The target was a ferredoxin family protein from the TACK group of archaea, and the sequence used may represent just one domain of it.

Target sequence: MDIPREEIPWFPSINYEKCIGCLTCVKMCPHNVYDVEGNAPRPVVKNPYECVIGCQSCARMCPNSAINFPSTEELKKTLRELRQKYSR

The starting design, a minibinder of 73 residues: RSARDQVIEAMKYMAKIASEKDRKAFEEFIEIVRKNPASAEEAFREIVRKNPPSDEAVKDMKDLAELFVEVNS

Predicted complex (target, then binder):
Amino acid sequence: MDIPREEIPWFPSINYEKCIGCLTCVKMCPHNVYDVEGNAPRPVVKNPYECVIGCQSCARMCPNSAINFPSTEELKKTLRELRQKYSR
Amino acid sequence: RSARDQVIEAMKYMAKIASEKDRKAFEEFIEIVRKNPASAEEAFREIVRKNPPSDEAVKDMKDLAELFVEVNS
């Protein structure tokens, strides 16, 4: 499957109403998806396409459940459409 | 890195952050699915039946199994 990573919408979204600024997601992610912004430090998604497809470890580790990912059903549908687009 | 390789990496990373009980379930699942992608749903059911992991891990394993089948086509 030769689909460009940038076409695959798998990356975290942060609900800042729930986020407590603990930075656990920044510390645990080995792929540099997150960075820190501001003086009351808070995480930001800086490199969304560095996120590994299917991984949601950061959401599981978030103490206030502030991190969301697309549903598996939505991603599967998107992957089917993209596969057709990049198939010959 | 192929989408299949990324999903395998995702499974390994989810296993790494899991409790010891859940980690063993993830690792067994990864081994079976890598060998035979078509058996992902059966592998999931057998692991859950024999030594059920936490409800959260079951959900994550099911999601990853379905995604693996999709990207491995």
């Amino acid at each position: 499957m030769d689909i460009p990573r940038e076409e695959i919408p798998w990356f975290p979204s942060i609900n800042y109403e729930k986020c407590i600024g603990c930075l656990t997601c920044v510390k645990m992610c080995p792929h540099n998806v997150y960075d820190v912004e501001g003086n009351a430090p808070r995480p930001v998604v800086k490199n969304p396409y560095e996120c590994v497809i299917g991984c949601q470890s950061c959401a599981r580790m978030c103490p206030n459940s502030a991190i969301n990912f697309p549903s598996t059903e939505e991603l599967k549908k998107t992957l089917r459409e993209l596969r057709q687009k990049y198939s010959r | 890195r192929s989408a299949r390789d990324q999903v395998i990496e995702a499974m390994k990373y989810m296993a790494k952050i899991a409790s010891e009980k859940d980690r063993k379930a993830f690792e067994e699942f990864i081994e079976i699915v890598r060998k035979n992608p078509a058996s992902a749903e059966e592998a999931f059911r057998e692991i859950v039946r024999k030594n059920p992991p936490s409800d959260e891990a079951v959900k994550d394993m099911k999601d990853l199994a379905e995604l693996f089948v999709e990207v491995n086509s």

The site combined loops and helices. Target loops supplied P30, H31 and the largely nonpolar stretch from V52 to C55, while helices supplied S57, R60 and M61, along with L75 and L79 amid the positively charged K76, R80 and R83. The binder met this surface with its helices 1 and 4. All structures and outcomes described here were computed, and no affinity measurement backs them.

Each mutant was made from, and compared with, the best design so far, called the incumbent.

## Mutant 1: position 10

Substituting A to K at position 10, in binder helix 1, was predicted to be very harmful. The alanine had rested against target G54 and C55, whereas the lysine mutant could not be placed on the target with confidence. Because glycine has no side chain, a partner can come very close to its backbone, and that approach probably left no room for a long, charged residue. The starting design remained the incumbent.

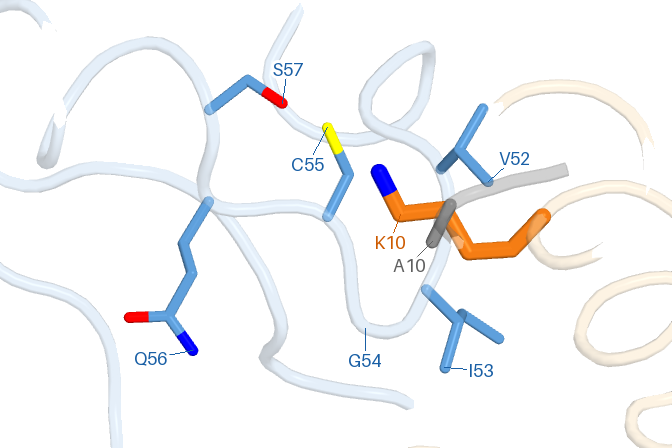
A to K at position 10, with the old side chain in gray, the new one in orange and target residues V52 to S57 in blue. Throughout, dashed lines are the polar contacts of just the one model drawn; the description keeps to bonds found in a majority of the models.

## Mutant 2: position 67

For L to E at position 67, in binder helix 4, the prediction was severely harmful. The leucine had made a hydrophobic contact with target L75, and with glutamate no reliable model of the complex emerged. The likely problem was the cost of stripping water from a carboxylate to set it against a nonpolar surface. Leucine was retained.

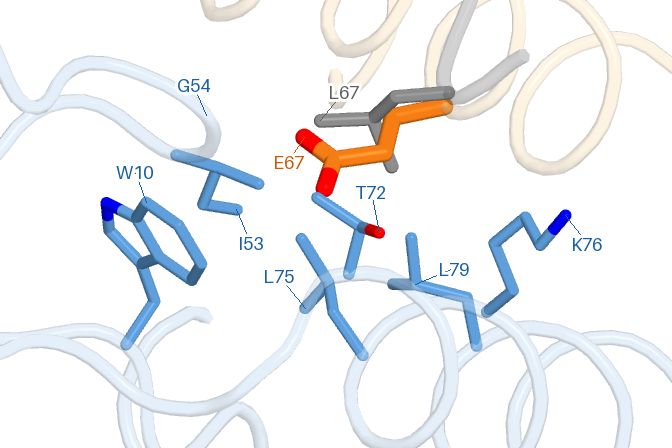
L to E at position 67, with target residues including I53, T72, L75 and L79.

## Mutant 3: position 10

A to I at position 10 was predicted to be highly harmful. Alanine's fit against target G54 and C55 gave way to a complex too uncertain to interpret. Isoleucine is uncharged, so its failure alongside lysine suggested that size was the shared difficulty, and that being hydrophobic could not make up for it. Alanine stayed.

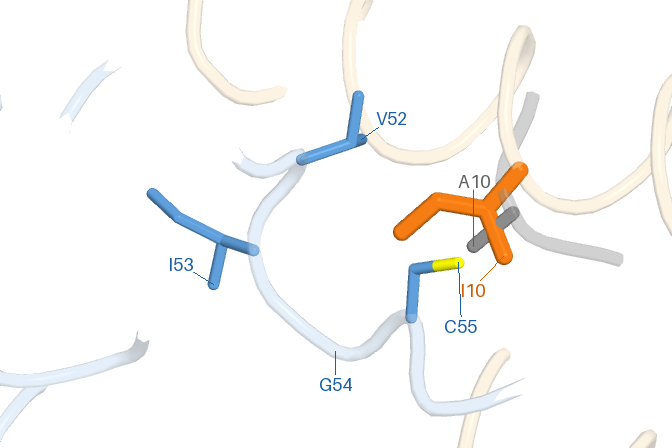
A to I at position 10, beside target V52, I53, G54 and C55.

## Mutant 4: position 1

R to S at position 1, in the loop at the binder's N terminus, was predicted to be helpful. Neither residue made a lasting contact with the target, so the interface did not explain the gain. Removing a positive charge might have suited a site rich in arginine, but that was only conjecture. This mutant became the incumbent, and S1 was carried forward.

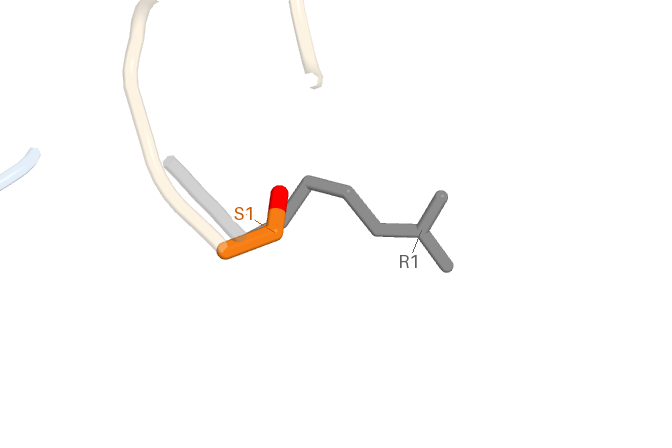
R to S at position 1, with no target residue near enough to be drawn.

## Mutant 5: position 56

Changing E to Q at position 56, in binder helix 4, came out as harmless in the prediction, though it brought no gain. The glutamate had both leaned on target R60 and formed a salt bridge with it. Glutamine, similar in shape but uncharged, kept only the packing.

Elsewhere, binder M14 lost touch with target S57, and binder K59 no longer sat near the like charge of target R60. Relief of that repulsion may have offset the losses, and binder D60 still paired with the arginine. The substitution was not kept.

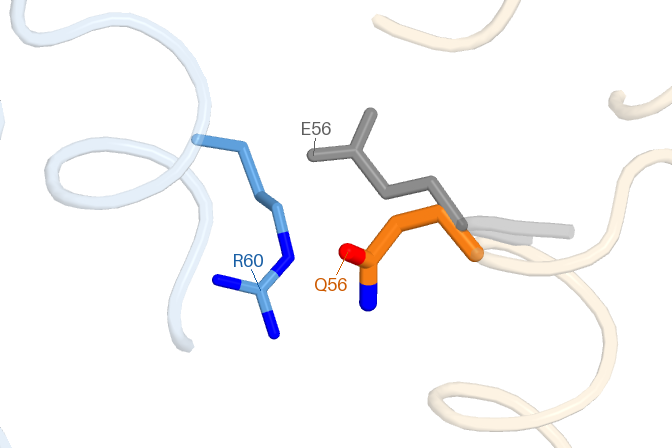
E to Q at position 56, next to target R60.

## Mutant 6: position 66

E to Q at position 66, in binder helix 4, was predicted to be neutral. The glutamate had formed a salt bridge with target K76 while lying close to the negative target E73. Glutamine only grazed those residues and target T72. An attraction and a repulsion disappeared together and plausibly cancelled, a reminder to read a salt bridge along with its neighbours. The incumbent was unchanged.

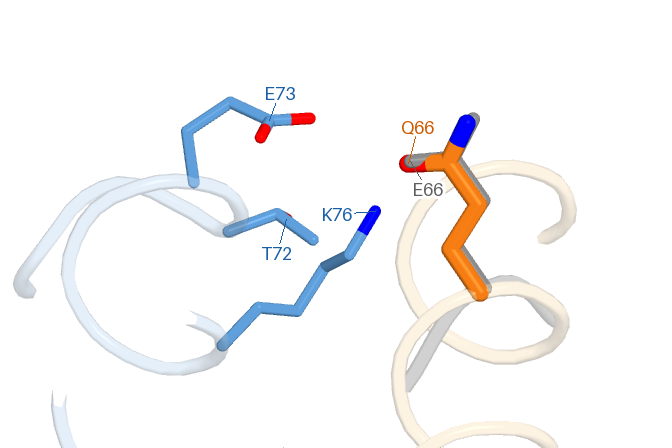
E to Q at position 66, with target T72, E73 and K76.

## Mutant 7: position 9

The substitution E to A at position 9, in binder helix 1, had a harmful predicted effect. In the incumbent, glutamate lay against target V52, and in the starting model it had also hydrogen-bonded to target H31. Alanine scarcely reached V52. Even a charged side chain offers carbon atoms for packing, and a lone methyl group was probably too short to replace them. Glutamate stayed.

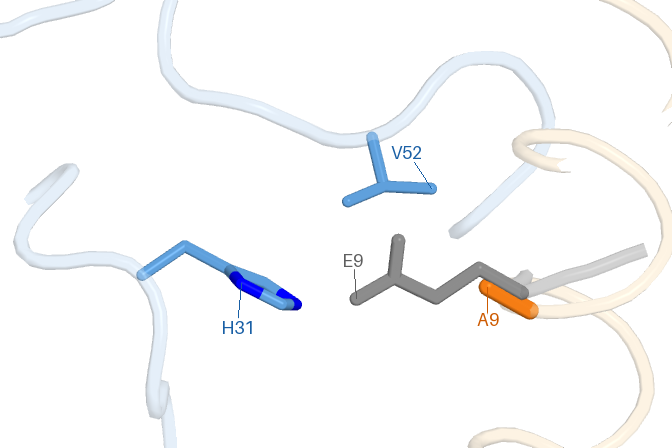
E to A at position 9, near target H31 and V52.

## Mutant 8: positions 56 and 73

E to W at position 56 and S to E at position 73, made together, were predicted to be harmful. In helix 4, tryptophan gave up the packing and salt bridge with target R60 and found no stable contact in return. At the binder's C terminus, serine had hydrogen-bonded to target R83, but glutamate merely brushed target R83 and M1.

An opposite charge nearby thus did not guarantee a salt bridge, perhaps because chain ends tend to be mobile. Either substitution could have caused the decline, and neither was kept.

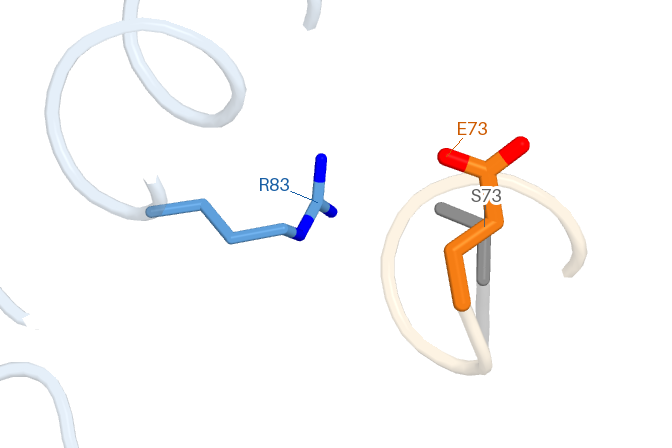
S to E at position 73, beside target R83.

## Mutant 9: positions 6 and 60

Pairing Q to L at position 6 with D to W at position 60 was computed to be very harmful. Binder Q6, in helix 1, had packed against target I53 and hydrogen-bonded to its backbone. Binder D60, in helix 4, had formed a salt bridge with target R60. The mutant yielded no trustworthy bound arrangement.

A leucine side chain cannot make that hydrogen bond, and tryptophan replaces a compact negative charge with a bulky ring system. Both were plausible causes, and their effects could not be separated. The incumbent stood.

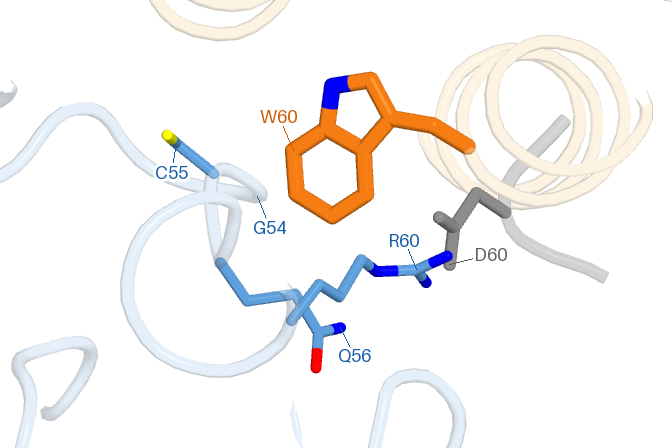
D to W at position 60, with target G54, C55, Q56 and R60.

## Mutant 10: position 70

E to Y at position 70, near the end of binder helix 4, was predicted to be harmful. Glutamate had lain against target K76, L79 and R80 and formed salt bridges with R80 and R83. Tyrosine packed against K76, L79 and R83 and preserved a backbone hydrogen bond to R83, but lost the salt bridges and the contact with R80. Aromatic packing apparently could not replace a negative charge on this basic patch, and glutamate was retained.

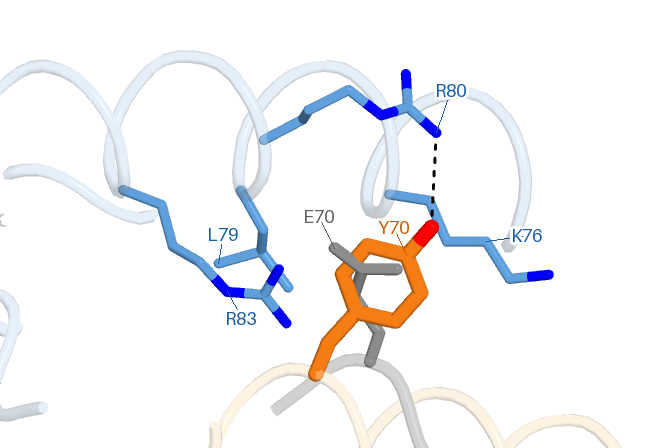
E to Y at position 70, among target K76, L79, R80 and R83.

## Mutant 11: position 13

Y to N at position 13, in binder helix 1, was predicted to be very helpful. In the incumbent, tyrosine had spread across target M28, P30, C55 and S57 and hydrogen-bonded to the backbone of M28. Asparagine kept the contact with C55 and made a hydrogen bond to target H31. In addition, binder E9 gained packing against target H31, and binder L67 against target I53.

The smaller residue covered less of the target itself, yet contacts appeared on both binding helices. One reading was that the ring had held the binder slightly away, while the short amide let it settle and supplied a well-placed polar group. The new incumbent carried S1 and N13.

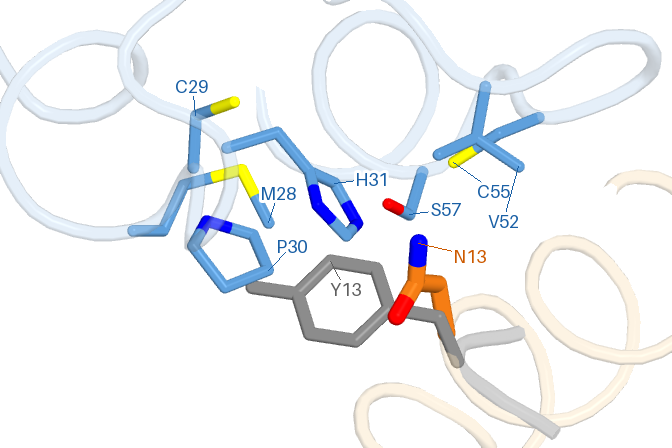
Y to N at position 13, with target residues including M28, P30, H31 and C55.

## Mutant 12: position 17

The prediction for I to V at position 17, in binder helix 1, was that it was harmless but no improvement. Isoleucine had touched target S57, R60 and M61. Valine, one carbon smaller, kept S57 and M61 but no longer reached R60, which suggested that this contact contributed little. The incumbent kept its isoleucine.

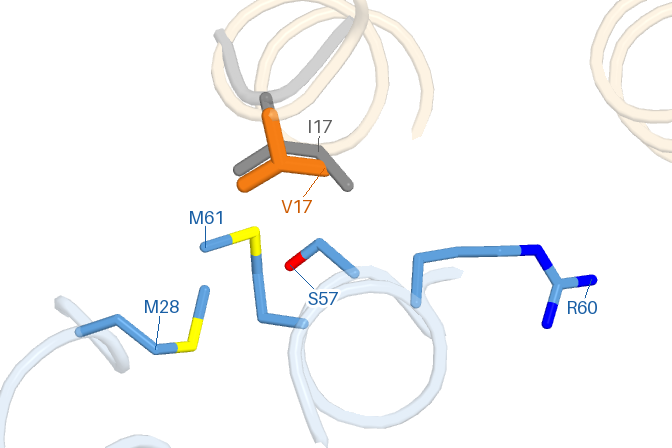
I to V at position 17, with target M28, S57, R60 and M61.

## Mutant 13: positions 17 and 67

I to V at position 17 combined with L to I at position 67 was predicted to be helpful. Valine again held target S57 and M61 and let go of R60. At position 67, isoleucine kept target L75 and exchanged I53 for T72. Around them, binder Q6 gained packing with target V52, binder V7 with target I53 and binder V71 with target L79, while binder E70 lost its packing with target K76.

Since the valine alone had been neutral, the comparison pointed to position 67, although isoleucine was not tried there alone and may have needed the valine. Isoleucine is hydrophobic like leucine but branches closer to the backbone, which may have let neighbouring residues fit more closely. Both substitutions joined S1 and N13 in the new incumbent.

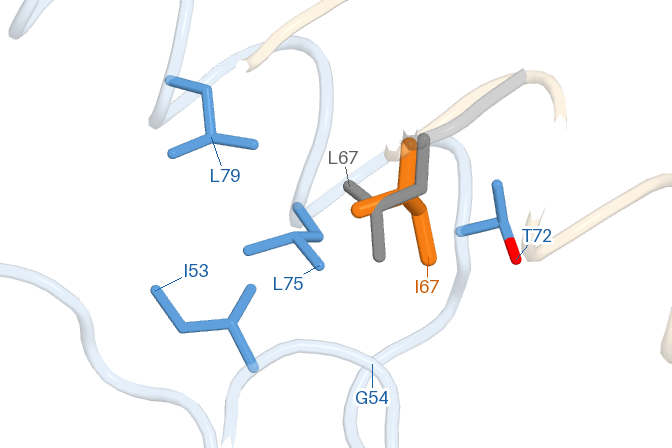
L to I at position 67, with target I53, G54, T72, L75 and L79.

## Mutant 14: position 9

E to D at position 9 was predicted to be harmless, leaving the design about level. Glutamate had packed against target H31 and V52, and aspartate kept only V52, the contact that alanine had nearly lost. That difference may explain why this shortening was tolerated.

Other shifts seemed to balance. Binder M14 reached target R60, while binder E56 stopped packing against it and binder K59 no longer lay near its charge. Binder D63 gained a salt bridge with target K76 but approached the negative E73, and binder Q6 lost its hydrogen bond to the backbone of target I53. The substitution was not adopted.

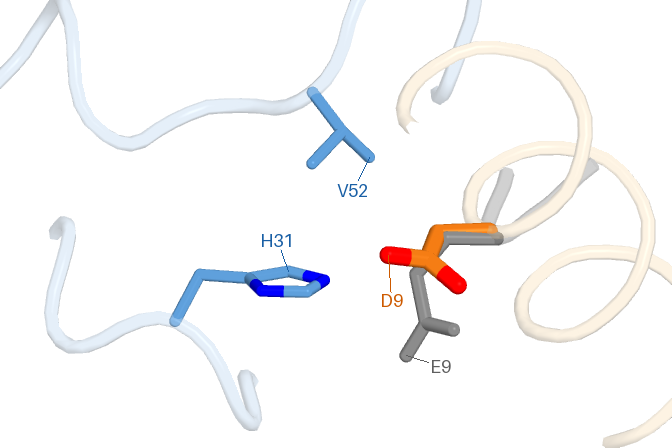
E to D at position 9, near target H31 and V52.

## Mutant 15: position 69

V to A at position 69 had a neutral predicted effect. Although the position lay in binder helix 4, neither side chain engaged the target consistently. Binder E70 regained its packing against target K76, with no evident benefit overall. Valine remained in place.

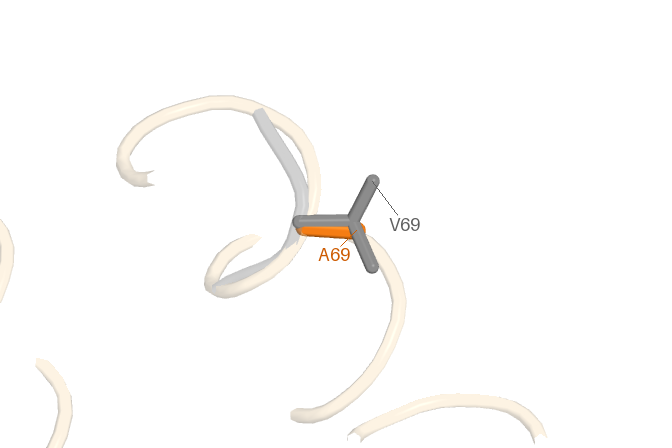
V to A at position 69, with no target residue close enough to show.

## Mutant 16: position 34

R to E at position 34, in binder helix 2, was predicted to be harmless, with no advantage either. Neither residue had a persistent contact with the target, which probably explained why even a charge reversal mattered so little. The incumbent was retained.

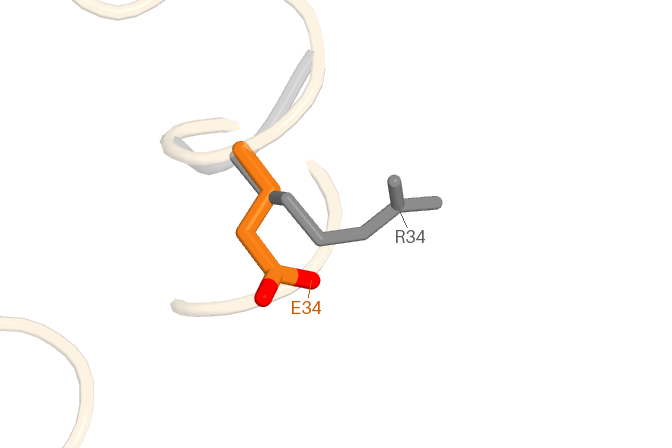
R to E at position 34, with no target residue within drawing range.

## The best design and what the target favored

The best design overall was mutant 13, which carried R to S at position 1, Y to N at position 13, I to V at position 17 and L to I at position 67. It was predicted to be far better than the starting design, and its interface was modelled with confidence.

Final sequence: SSARDQVIEAMKNMAKVASEKDRKAFEEFIEIVRKNPASAEEAFREIVRKNPPSDEAVKDMKDLAEIFVEVNS

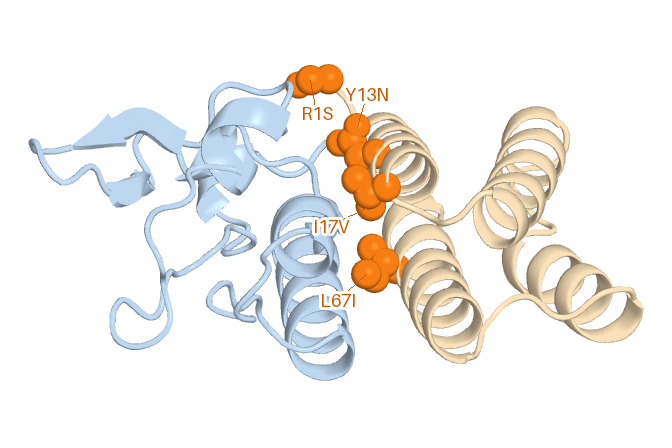
The whole final complex, with the target in pale blue, the binder in pale orange and the side chains that differ from the start as orange spheres.

On binder helix 1, the predictions favored compact residues facing the target's loops: alanine at position 10 against G54 and C55, and asparagine in preference to tyrosine at position 13, hydrogen-bonded to H31. Position 9 appeared to need enough length to reach target V52, which glutamate and aspartate both had, while position 17 accepted valine or isoleucine. Binder Q6 hydrogen-bonded to the backbone of target I53, though its importance was not tested separately.

On helix 4, they favored a hydrophobic residue at position 67 against target L75, with isoleucine doing best in the company of binder V17. Acidic residues faced the target's arginines, with binder E70 at R80 and binder E56 and D60 at R60. The charge at position 56 or 66 could be removed singly at no clear predicted cost. Away from the interface, serine was preferred to arginine at position 1 for reasons the contacts did not reveal.

The predictions argued against bulk at position 10, a negative charge at position 67, alanine at position 9 and tyrosine in place of the acid at position 70. They also disfavored both double substitutions that put tryptophan in place of an acid facing target R60, although the tryptophans could not be blamed alone. Overall, they favored small, closely fitting side chains at the target's loops, nonpolar ones at its leucines and negative charge beside its arginines.